# Substitutions at a Lysine-Centered Nanobody Interface

One lysine near the start of the target sits in the middle of this interface, and side chains from several parts of the nanobody gather around it. The target is a cyclic nucleotide-binding domain-containing protein from Spirochaetota.

Target sequence: MEKTLEYLKKIPLFSNFSEKELKSIASLVKEREYKKGDIIVKQGDEGVGLFIIKKGKVKVSKTIASGKILDIAVHSDGEYFGELSMLDNKPRTATVTALEDTTTLIMTYWEFKALLESKPEIALYILPVLVERFRETNEQLLELKNS

Starting nanobody: QVQLVESGGGLVQAGGSLRLSCAASGNVSSIYNMGWYRQTPGSQRELVATIYGSSWSPAGNTNYVDSVKGRFTISGDNAKNTVYLQMSSLKPEDTAVYYCNLLQHLPFSDSSKQYWGQGTQVTVSS

Computed backbone of the complex, before any changes:
């Protein structure tokens, strides 16, 4: 629990959470282990939720329309993926594969949804973060369009 | 890419003070977590303190490991993407390499990326 709290305290989506709220999230998080080569989440599958890499290394890849596989990113200890999946449970847009033995912490969509239903004020802490990210992405898109 | 440039390490007597700085440059997100970690030989890197950089939350939420509470203060200048660690009442046990860290969201992969500085040595003599 205390080590889990340290990982949660780094996540920018939770930047406005109090320690009490972070502890509530920590009590719902599950730990899971994967061996090198394991597929953690697969493109097109249900989203599952937020994954935080406690130890290990993963590769994010995407199969595009031509059938070609693109390597998008590599993540390691302390990094996370699947924030949007935790919020909306939409299908994964990419596959995540363990590059070595990997331990993750998982906060599922269903557990997070239940938390929001019991403590809806948490949405007030998340909404400003999402709005700021949206505005930043919009500015970046504008720059690309006008370059 | 984000680059982290650390400064302010050095040798100091027990009971003394040091101020570490870490400036982030490059494609830094509007919301990120920055902080300080430390490591002694033969040990794993240990969290010291973190702060969120955000234009929405100008005071920023801070977190500290218990062993530094009341002695260390993390602060930030969001306009410069810079964080500071004010260390006071330093003890020989605080001797370590101090690493700056930044963690931010990557929208394309619905994931994150963290960045590390090269580290700055802090040595506290008794």
């Amino acid at each position: 629990m205390e080590k889990t709290l340290e990982y949660l305290k780094k996540i920018p989506l939770f930047s406005n959470f109090s320690e009490k709220e972070l502890k509530s999230i920590a009590s719902l998080v599950k730990e899971r282990e994967y061996k090198k080569g394991d597929i953690i989440v697969k493109q097109g599958d249900e989203g599952v939720g937020l994954f935080i890499i406690k130890k290990g290394k993963v590769k994010v890849s995407k199969t595009i329309a031509s059938g070609k596989i693109l390597d998008i990113a590599v993540h390691s200890d302390g990094e996370y993926f699947g924030e949007l999946s935790m919020l909306d449970n939409k299908p994964r847009t990419a596959t995540v594969t363990a590059l070595e033995d990997t331990t993750t912490l998982i906060m599922t969509y269903w557990e997070f949804k239940a938390l929001l239903e019991s403590k809806p004020e948490i949405a007030l802490y998340i909404l400003p973060v999402l709005v700021e990210r949206f505005r930043e992405t919009n500015e970046q898109l504008l720059e690309l369009k006008n370059s | 890419q984000v680059q982290l440039v650390e400064s302010g390490g050095g040798l100091v007597q027990a009971g003394g003070s040091l101020r570490l700085s870490c400036a982030a440059s490059g494609n830094v997100s509007s919301i990120y977590n920055m902080g300080w970690y430390r490591q002694t030989p033969g040990s794993q890197r240990e969290l010291v303190a973190t702060i969120y950089g955000s234009s929405w939350s100008p005071a920023g939420n801070t977190n500290y490991v218990d062993s530094v509470k009341g002695r260390f203060t993390i602060s930030g200048d969001n306009a410069k993407n810079t964080v500071y660690l004010q260390m006071s009442s330093l003890k020989p046990e605080d001797t370590a390499v101090y690493y700056c860290n930044l963690l931010q969201h990557l929208p394309f992969s619905d994931s994150s990326k963290q960045y590390w500085g090269q580290g700055t040595q802090v040595t506290v003599s008794s």

That lysine is Lys10. In the starting design, the nanobody's Tyr37, Asn101 and Gln114 hydrogen-bond to it, while Asn33, Tyr52 and Leu103 pack against it. Farther along, CDR3 residues Asp110 and Ser112 pair with the target's backbone at Gly82 and Tyr80, and CDR1 reaches Glu132 and Glu136. Numbering runs sequentially along each chain, not by an antibody scheme.

All structures here are models, and whether a substitution strengthens, weakens or preserves binding was likewise computed, not measured. Each variant is compared with the working design, the best one so far.

## Tyrosine in place of Trp56, phenylalanine in place of Leu103

In CDR2, Trp56 only grazes target Glu132. In CDR3, Leu103 packs on target Lys10 and Tyr80. What follows from exchanging one aromatic residue for another and giving position 103 a ring?

Prediction: the variant outperforms the working design in silico and replaces it. Phe103 now packs on Pro12 and Tyr80, while Tyr56 has no lasting contact. The nanobody shifts, so Asn33 gains a hydrogen bond to Glu136 but Asn101 loses its bond to Lys10. An aromatic ring probably suits the Pro12 and Tyr80 surface, though the two substitutions are not separated.

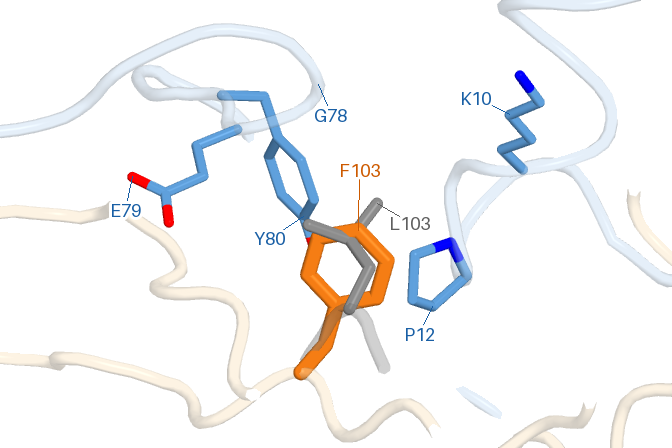
Phenylalanine in place of Leu103, with target Lys10, Pro12, Gly78, Glu79 and Tyr80; old side chain gray, new one orange, target residues blue. Throughout, dashed lines are the polar contacts of just the one model drawn; only those that persist from model to model count as bonds in the text.

## Tyrosine in place of Phe108 and of Asp110

Both residues are in CDR3. Phe108 lightly touches target Thr93. Asp110 pairs backbone to backbone with Gly82, and its side chain hydrogen-bonds to the backbone of Glu83 and Leu84, despite the like charge of Glu83. Can tyrosine serve at both places?

Prediction: binding is far weaker, and the working design stays. The model finds no dependable placement for the variant, so there are no new contacts to read. One plausible factor is that tyrosine lacks the compact, charged group of Asp110.

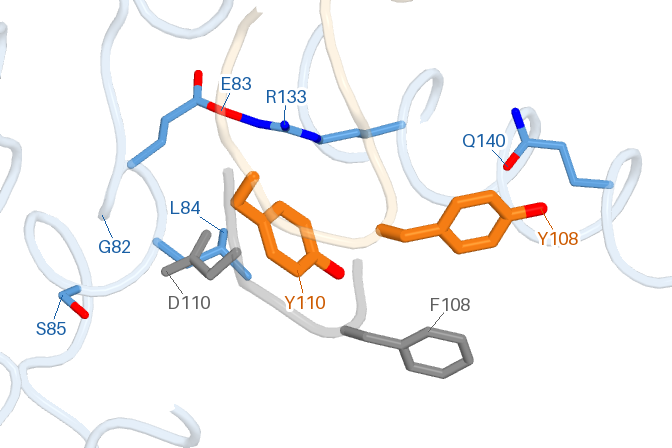
Tyrosine in place of Asp110 and Phe108, with target Gly82, Glu83, Leu84, Ser85, Arg133 and Gln140.

## Isoleucine in place of Asn27, tryptophan in place of Tyr32, tyrosine in place of Ser112

In CDR1, Asn27 skims target Glu143 and Tyr32 packs on Glu132. In CDR3, Ser112 uses its backbone to hydrogen-bond with His75 and Tyr80, and it packs on Tyr80. Do three larger or greasier side chains help?

Prediction: the variant underperforms by a wide margin in silico and is set aside. Tyr112 gains hydrogen bonds to Glu83 and Arg133, yet the backbone bond to His75 disappears, and positions 27 and 32 lose their contacts. New side-chain bonds seem not to make up for disturbed backbone pairing.

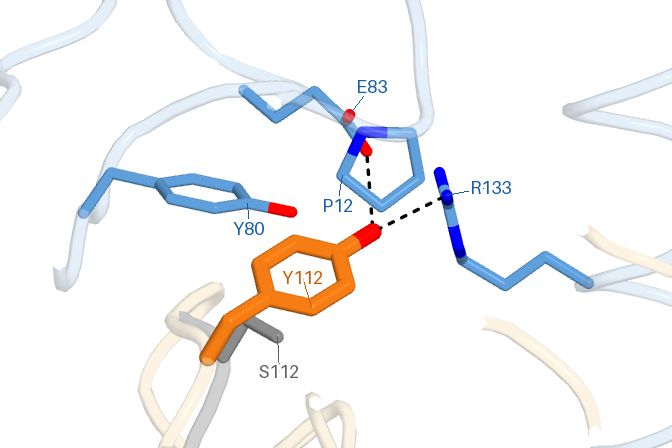
Tyrosine in place of Ser112, with target Pro12, Tyr80, Glu83 and Arg133.

## Arginine in place of Asn33, methionine in place of Phe103

Asn33, in CDR1, hydrogen-bonds to target Glu136. Phe103 packs on Pro12 and Tyr80. Would a long cationic side chain and a flexible nonpolar one do better?

Prediction: this is expected to hurt binding badly, so the working design is unchanged. Arg33 does find partners, with hydrogen bonds to Ser15 and to the backbone of Lys9, and Met103 packs on Glu79 and Tyr80. But Arg33 also lies against Lys9 and Lys10, where like charges likely repel.

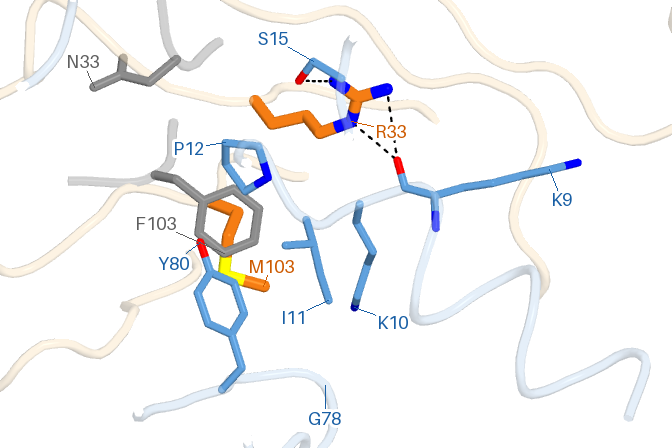
Methionine in place of Phe103 and arginine in place of Asn33, with target Lys9, Lys10, Ile11, Pro12, Ser15, Gly78 and Tyr80.

## Isoleucine in place of Ser109, methionine in place of Asp110, tryptophan in place of Lys113

These are three CDR3 positions. Ser109 packs on target Val60, Asp110 holds Gly82, Glu83 and Leu84 as before, and the Lys113 side chain hydrogen-bonds to the backbone of Val74. Can hydrophobic residues take over?

Prediction: the variant is modelled as a much weaker binder and is not kept. Its position on the target cannot be assigned with any certainty. Methionine cannot supply the charge of Asp110, which may contribute, but the three changes are not separated.

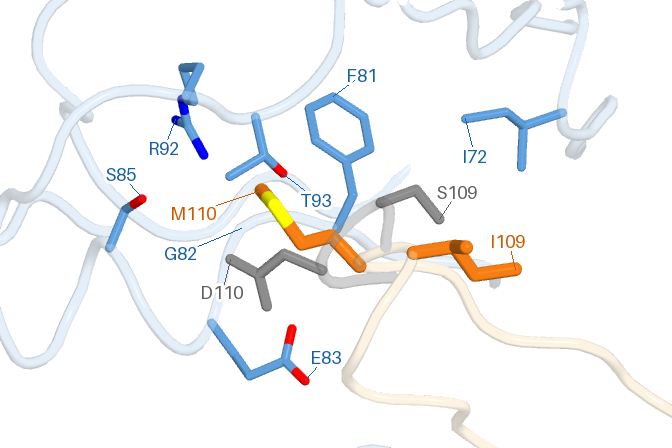
Methionine in place of Asp110 and isoleucine in place of Ser109, with target Ile72, Phe81, Gly82, Glu83, Ser85, Arg92 and Thr93.

## Glycine in place of Tyr32, isoleucine in place of Leu106, arginine in place of Pro107

Tyr32 in CDR1 packs on target Glu132. In CDR3, Leu106 lightly meets Ala73 and His75, and Pro107 packs on Gln140. How much do these peripheral contacts matter?

Prediction: a large loss of binding is computed, and the working design carries on. No trustworthy arrangement emerges for the variant. The old contacts are modest and do not explain so large a drop.

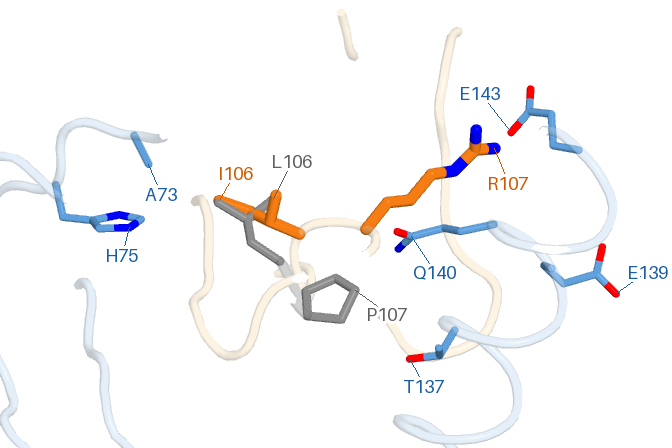
Arginine in place of Pro107 and isoleucine in place of Leu106, laid onto the earlier design's pose, with target Ala73, His75, Thr137, Glu139, Gln140 and Glu143.

## Asparagine in place of Tyr52, serine in place of Phe108, tyrosine in place of Lys113

Tyr52, in CDR2, packs on target Pro12 and Ser15. In CDR3, Phe108 grazes Thr93, and Lys113 hydrogen-bonds to the backbone of Val74. What if two aromatic residues leave and one arrives elsewhere?

Prediction: the variant is predicted to bind far more weakly, and it goes no further. Asn52 keeps only Ser15, Ser108 touches nothing lasting, and Tyr113 packs on Ala73 and His75. The nanobody shifts, and Asn33 loses its bond to Glu136. Asparagine is probably too small and polar to replace the tyrosine ring at Pro12.

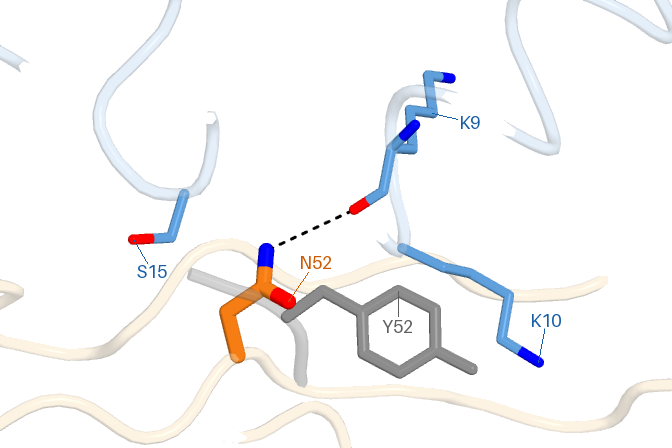
Asparagine in place of Tyr52, the old binder laid onto the new pose, with target Lys9, Lys10 and Ser15.

## Arginine in place of Tyr32, serine in place of Pro107, histidine in place of Ser112

Tyr32 packs on target Glu132 and Pro107 on Gln140. Ser112 keeps its backbone hydrogen bonds to His75 and Tyr80. Does adding charge and polarity pay?

Prediction: far from it; predicted binding is much weaker, and the working design holds. Arg32 still packs on Glu132, and after a shift the nanobody's Asp110 forms a salt bridge with Arg92. His112 hydrogen-bonds to Glu79 and to the backbone of Tyr80, but its own backbone bonds are lost. That loss is a likely cost of the bulkier residue.

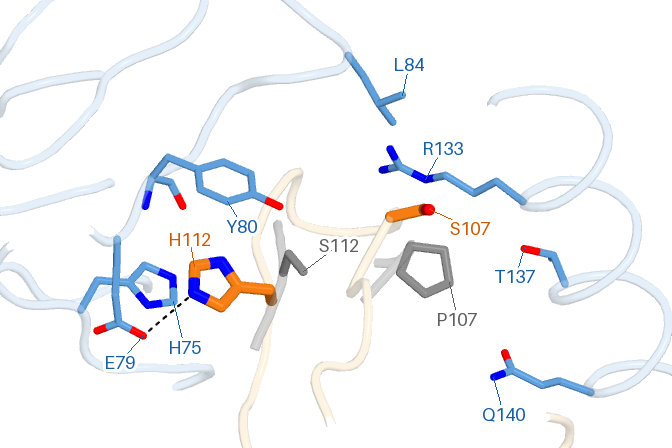
Histidine in place of Ser112 and serine in place of Pro107, with target His75, Glu79, Tyr80, Leu84, Arg133, Thr137 and Gln140.

## Isoleucine in place of Val28, histidine in place of Ser54, arginine in place of Lys113

Val28, in CDR1, has no lasting contact. Ser54, in CDR2, pairs backbone to backbone with target Pro128. Lys113 hydrogen-bonds to the backbone of Val74. Are these gentle changes neutral?

Prediction: the variant is expected to bind more tightly, and it becomes the working design. Oddly, the substituted residues touch less than before: Ile28 nothing, His54 a little of Ser15 and Asn16, and Arg113 only the fringes of nearby strands. Elsewhere Ile31 now packs on Val129, and Ser30 on Glu132. The contacts do not clearly account for the gain.

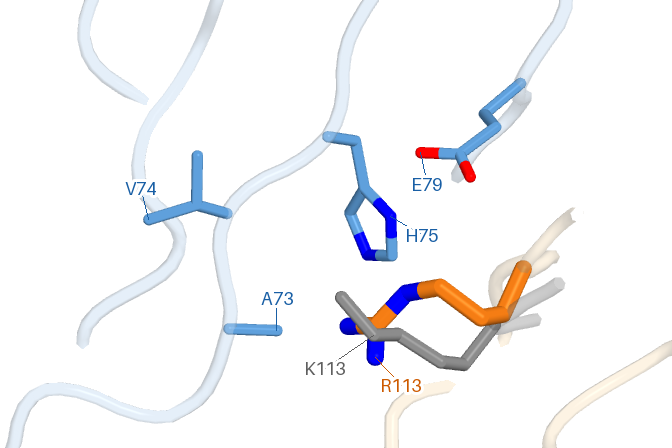
Arginine in place of Lys113, with target Ala73, Val74, His75 and Glu79.

## Phenylalanine in place of Tyr56, lysine in place of Gln114

Tyr56 now packs on target Glu132. Gln114, in CDR3, hydrogen-bonds to Lys10 and to the backbone of Asp77, while its own backbone bonds to Glu79. Can a lysine sit there instead?

Prediction: binding drops sharply in the computation, and the variant is dropped. Lys114 keeps the Asp77 and Glu79 contacts but loses Lys10, and the nanobody's Asn101 loses Lys10 too. Phe56 moves to Pro128. Repulsion between two lysines is a reasonable inference.

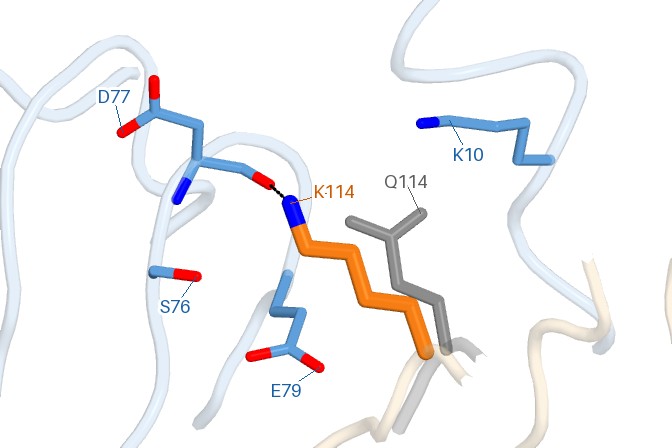
Lysine in place of Gln114, with target Lys10, Ser76, Asp77 and Glu79.

## Leucine in place of Phe103, lysine in place of Arg113

Phe103 now packs on target Lys10, Pro12, Gly78, Glu79 and Tyr80. Arg113 makes only light contacts, from Ala73 to Glu79. Both substitutions restore the starting residues; do they matter in this new setting?

Prediction: the variant underperforms the working design in silico, by a clear but not extreme margin, and is not adopted. Leu103 reaches only Lys10 and Tyr80, and Lys113 just brushes Glu79. The smaller, non-aromatic leucine probably covers less of the surface.

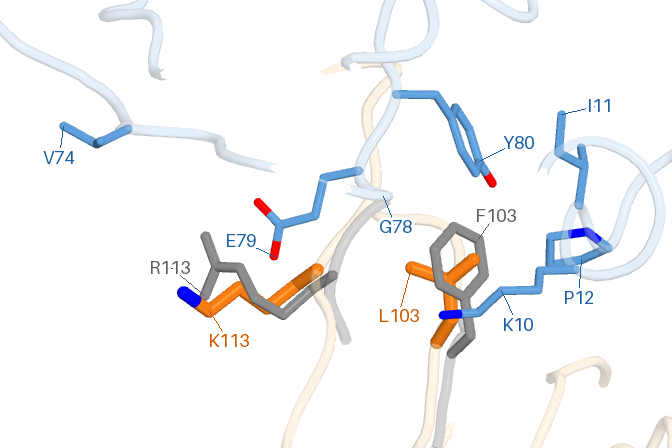
Leucine in place of Phe103 and lysine in place of Arg113, with target Lys10, Ile11, Pro12, Val74, Gly78, Glu79 and Tyr80.

## Leucine in place of Gly53 and of Phe108, asparagine in place of Gln114

Gly53, in CDR2, has no lasting contact. Phe108 packs on target Ile72. Gln114 holds Lys10, Asp77 and Glu79. What does a shorter amide at 114 cost?

Prediction: apparently nothing, since the variant as a whole is predicted to bind more tightly and becomes the working design. Asn114 keeps the hydrogen bond to Lys10 and the backbone bond to Glu79 but gives up Asp77. Leu53 and Leu108 make no steady contact. The gain is therefore not explained by the visible contacts.

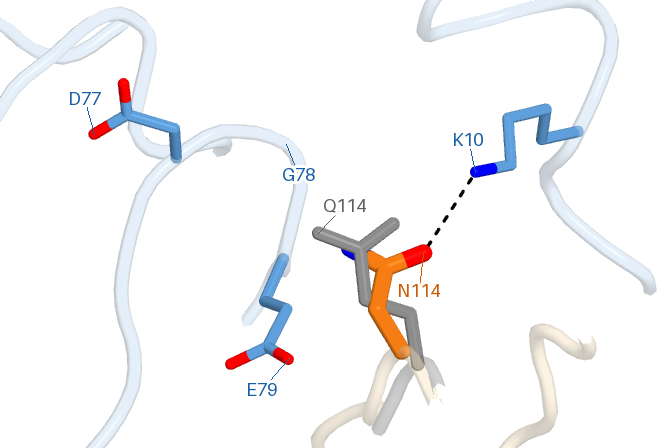
Asparagine in place of Gln114, with target Lys10, Asp77, Gly78 and Glu79.

## Arginine in place of Tyr52, tryptophan in place of Tyr56, phenylalanine in place of Asn114

The Tyr52 side chain hydrogen-bonds to the backbone of target Lys9 and Ile11 and packs on Lys9, Lys10, Ile11 and Ser15. Tyr56 barely meets Glu132, and Asn114 bonds to Lys10 and Glu79. Can larger side chains improve on this?

Prediction: the variant is expected to bind much more weakly, and the working design remains. It has no settled modelled pose. Arginine at 52 would bring positive charge toward Lys9 and Lys10, a probable handicap.

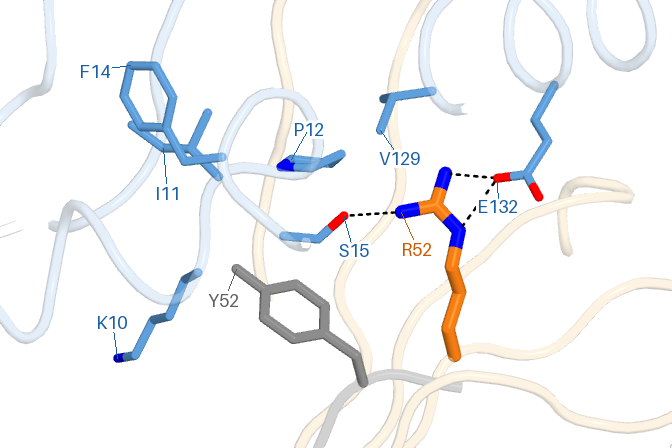
Arginine in place of Tyr52, with target Lys10, Ile11, Pro12, Phe14, Ser15, Val129 and Glu132.

## Alanine in place of Tyr52, threonine in place of Leu106

Tyr52 has the same rich set of contacts, and Leu106 just reaches target His75. How much is lost when Tyr52 is cut back to a methyl group?

Prediction: binding is weaker, plainly though not drastically, and the variant is passed over. Ala52 hardly reaches Ser15, Thr106 touches nothing lasting, and Tyr56 gains packing on Glu132. Alanine is simply too small to replace the tyrosine's contacts.

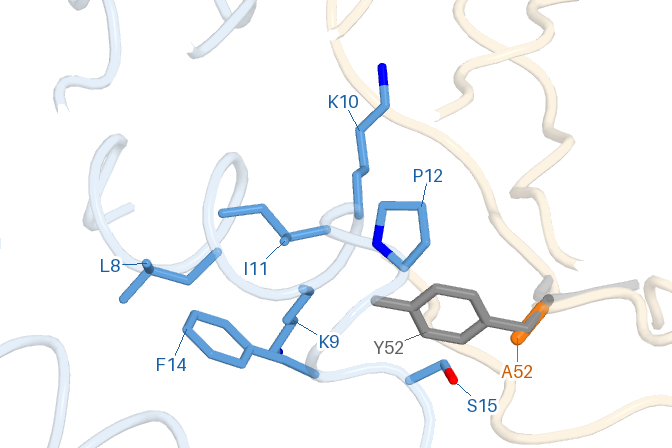
Alanine in place of Tyr52, with target Leu8, Lys9, Lys10, Ile11, Pro12, Phe14 and Ser15.

## Glutamate in place of Ser29, histidine in place of Tyr52 and of Ser112

Ser29, in CDR1, lies at the edge of target Glu136. Tyr52 and Ser112 keep the contacts already described. Does histidine, a smaller ring, suffice at both sites?

Prediction: the variant falls far short in silico, leaving the working design in place. The model cannot place it reliably. Glutamate at 29 would face Glu136, so like charges may add to the trouble.

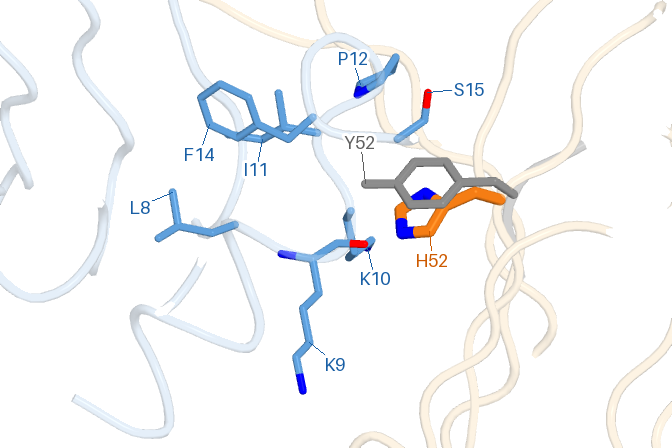
Histidine in place of Tyr52, laid onto the earlier design's pose, with target Leu8, Lys9, Lys10, Ile11, Pro12, Phe14 and Ser15.

## Glycine in place of His105, arginine in place of Ser111, alanine in place of Ser112

His105 hydrogen-bonds to target Tyr80 and packs on Glu83 and Arg133. Ser111 bonds to His75 and packs on Phe81. Ser112 bonds to His75 and Tyr80. Which of these CDR3 contacts survive?

Prediction: few do, and predicted binding is far weaker, so nothing is carried forward. Arg111 keeps its His75 bond and adds Val60, but Gly105 has only faint contacts, Ala112 keeps only packing on Tyr80, and Asp110 loses its side-chain bonds. Glycine and alanine lack the polar groups they replace, a likely part of the loss.

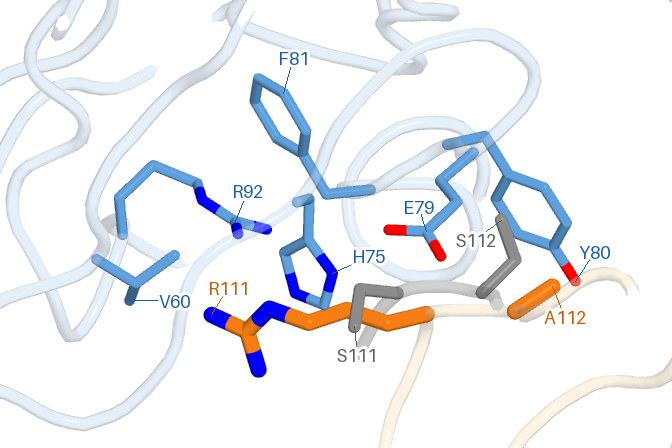
Arginine in place of Ser111 and alanine in place of Ser112, with target Val60, His75, Glu79, Tyr80, Phe81 and Arg92.

## Serine in place of Ile31, lysine in place of Arg113, glutamine in place of Asn114

Ile31, in CDR1, packs on target Val129 and Glu132. Arg113 now hydrogen-bonds to the backbone of Val74, and Asn114 holds Lys10 and Glu79. Does the longer amide make up for a smaller residue at 31?

Prediction: it does not appear to; the variant is expected to be a weaker binder, by a plain margin, and is left behind. Gln114 regains Asp77, but Ser31 only skims Glu132 and Lys113 loses its bond. Serine offers little nonpolar surface to Val129, which may explain part of the loss.

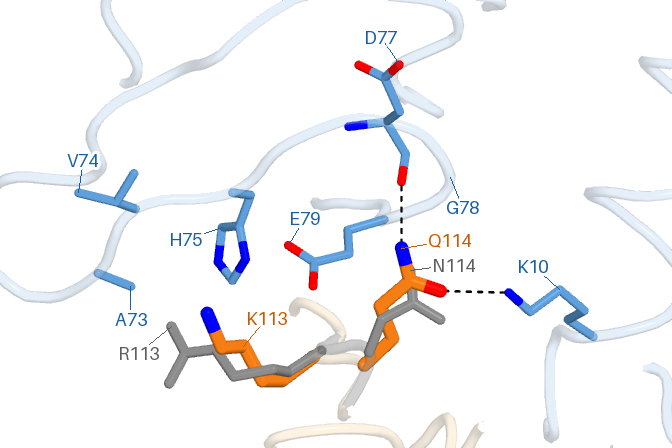
Glutamine in place of Asn114 and lysine in place of Arg113, with target Lys10, Ala73, Val74, His75, Asp77, Gly78 and Glu79.

## Glycine in place of Asn33, asparagine in place of Tyr56, lysine in place of Ser109

Asn33 packs on target Lys10, Tyr56 slightly touches Glu132, and Ser109 slightly touches Ile72. Are these lighter contacts expendable?

Prediction: the combination is not; it is modelled as binding far more weakly, and the working design stands. No firm pose supports a detailed reading. Glycine removes the side chain that packs on Lys10, one possible cause.

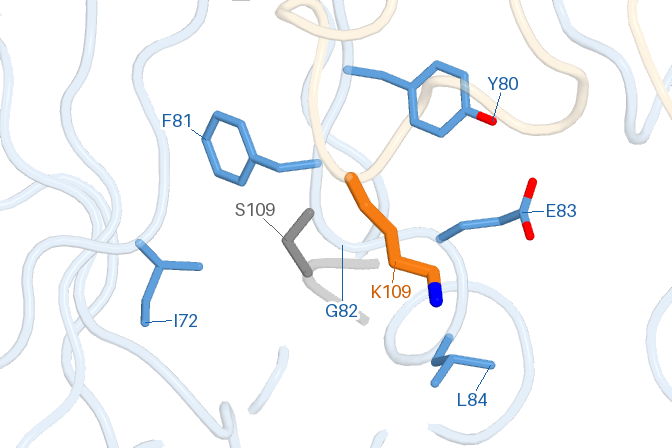
Lysine in place of Ser109, laid onto the earlier design's pose, with target Ile72, Tyr80, Phe81, Gly82, Glu83 and Leu84.

## The best design

The best design is the one that gained Leu53, Leu108 and Asn114, on top of Ile28, His54, Tyr56, Phe103 and Arg113. It is predicted to bind far more tightly than the starting nanobody.

Final sequence: QVQLVESGGGLVQAGGSLRLSCAASGNISSIYNMGWYRQTPGSQRELVATIYLHSYSPAGNTNYVDSVKGRFTISGDNAKNTVYLQMSSLKPEDTAVYYCNLFQHLPLSDSSRNYWGQGTQVTVSS

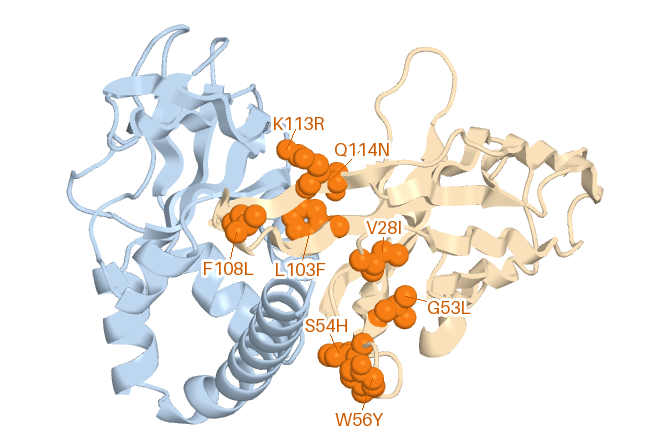
The whole final complex, target pale blue and binder pale orange, with the side chains that differ from the start as orange spheres.

## What this target wants from a binder

The predictions favor a nanobody that surrounds target Lys10 without adding positive charge. Position 52 favors tyrosine, which packs there and bonds to the backbone of Lys9 and Ile11; asparagine, arginine, alanine and histidine all appear in weaker variants. Position 103 favors phenylalanine over leucine or methionine. Position 114 favors a neutral amide, with asparagine or glutamine both workable, while lysine and phenylalanine accompany large losses. Asparagine is the safer choice at 33.

Along the target's strand, the predictions favor keeping Asp110 for Gly82, Glu83 and Leu84, and the small, polar Ser112 for backbone pairing with Tyr80. Tyrosine, histidine and alanine at 112 all come with large losses. His105 and a nonpolar Ile31 also look worth keeping, though each was tested only once, in company.

Most substitutions came in groups, so these preferences are leads, not isolated effects. The gains that included positions 28, 53, 54 and 108 have no clear contact-based explanation. What to avoid is clearer: arginine or lysine beside Lys9 and Lys10, and trading backbone pairing for a few new side-chain bonds.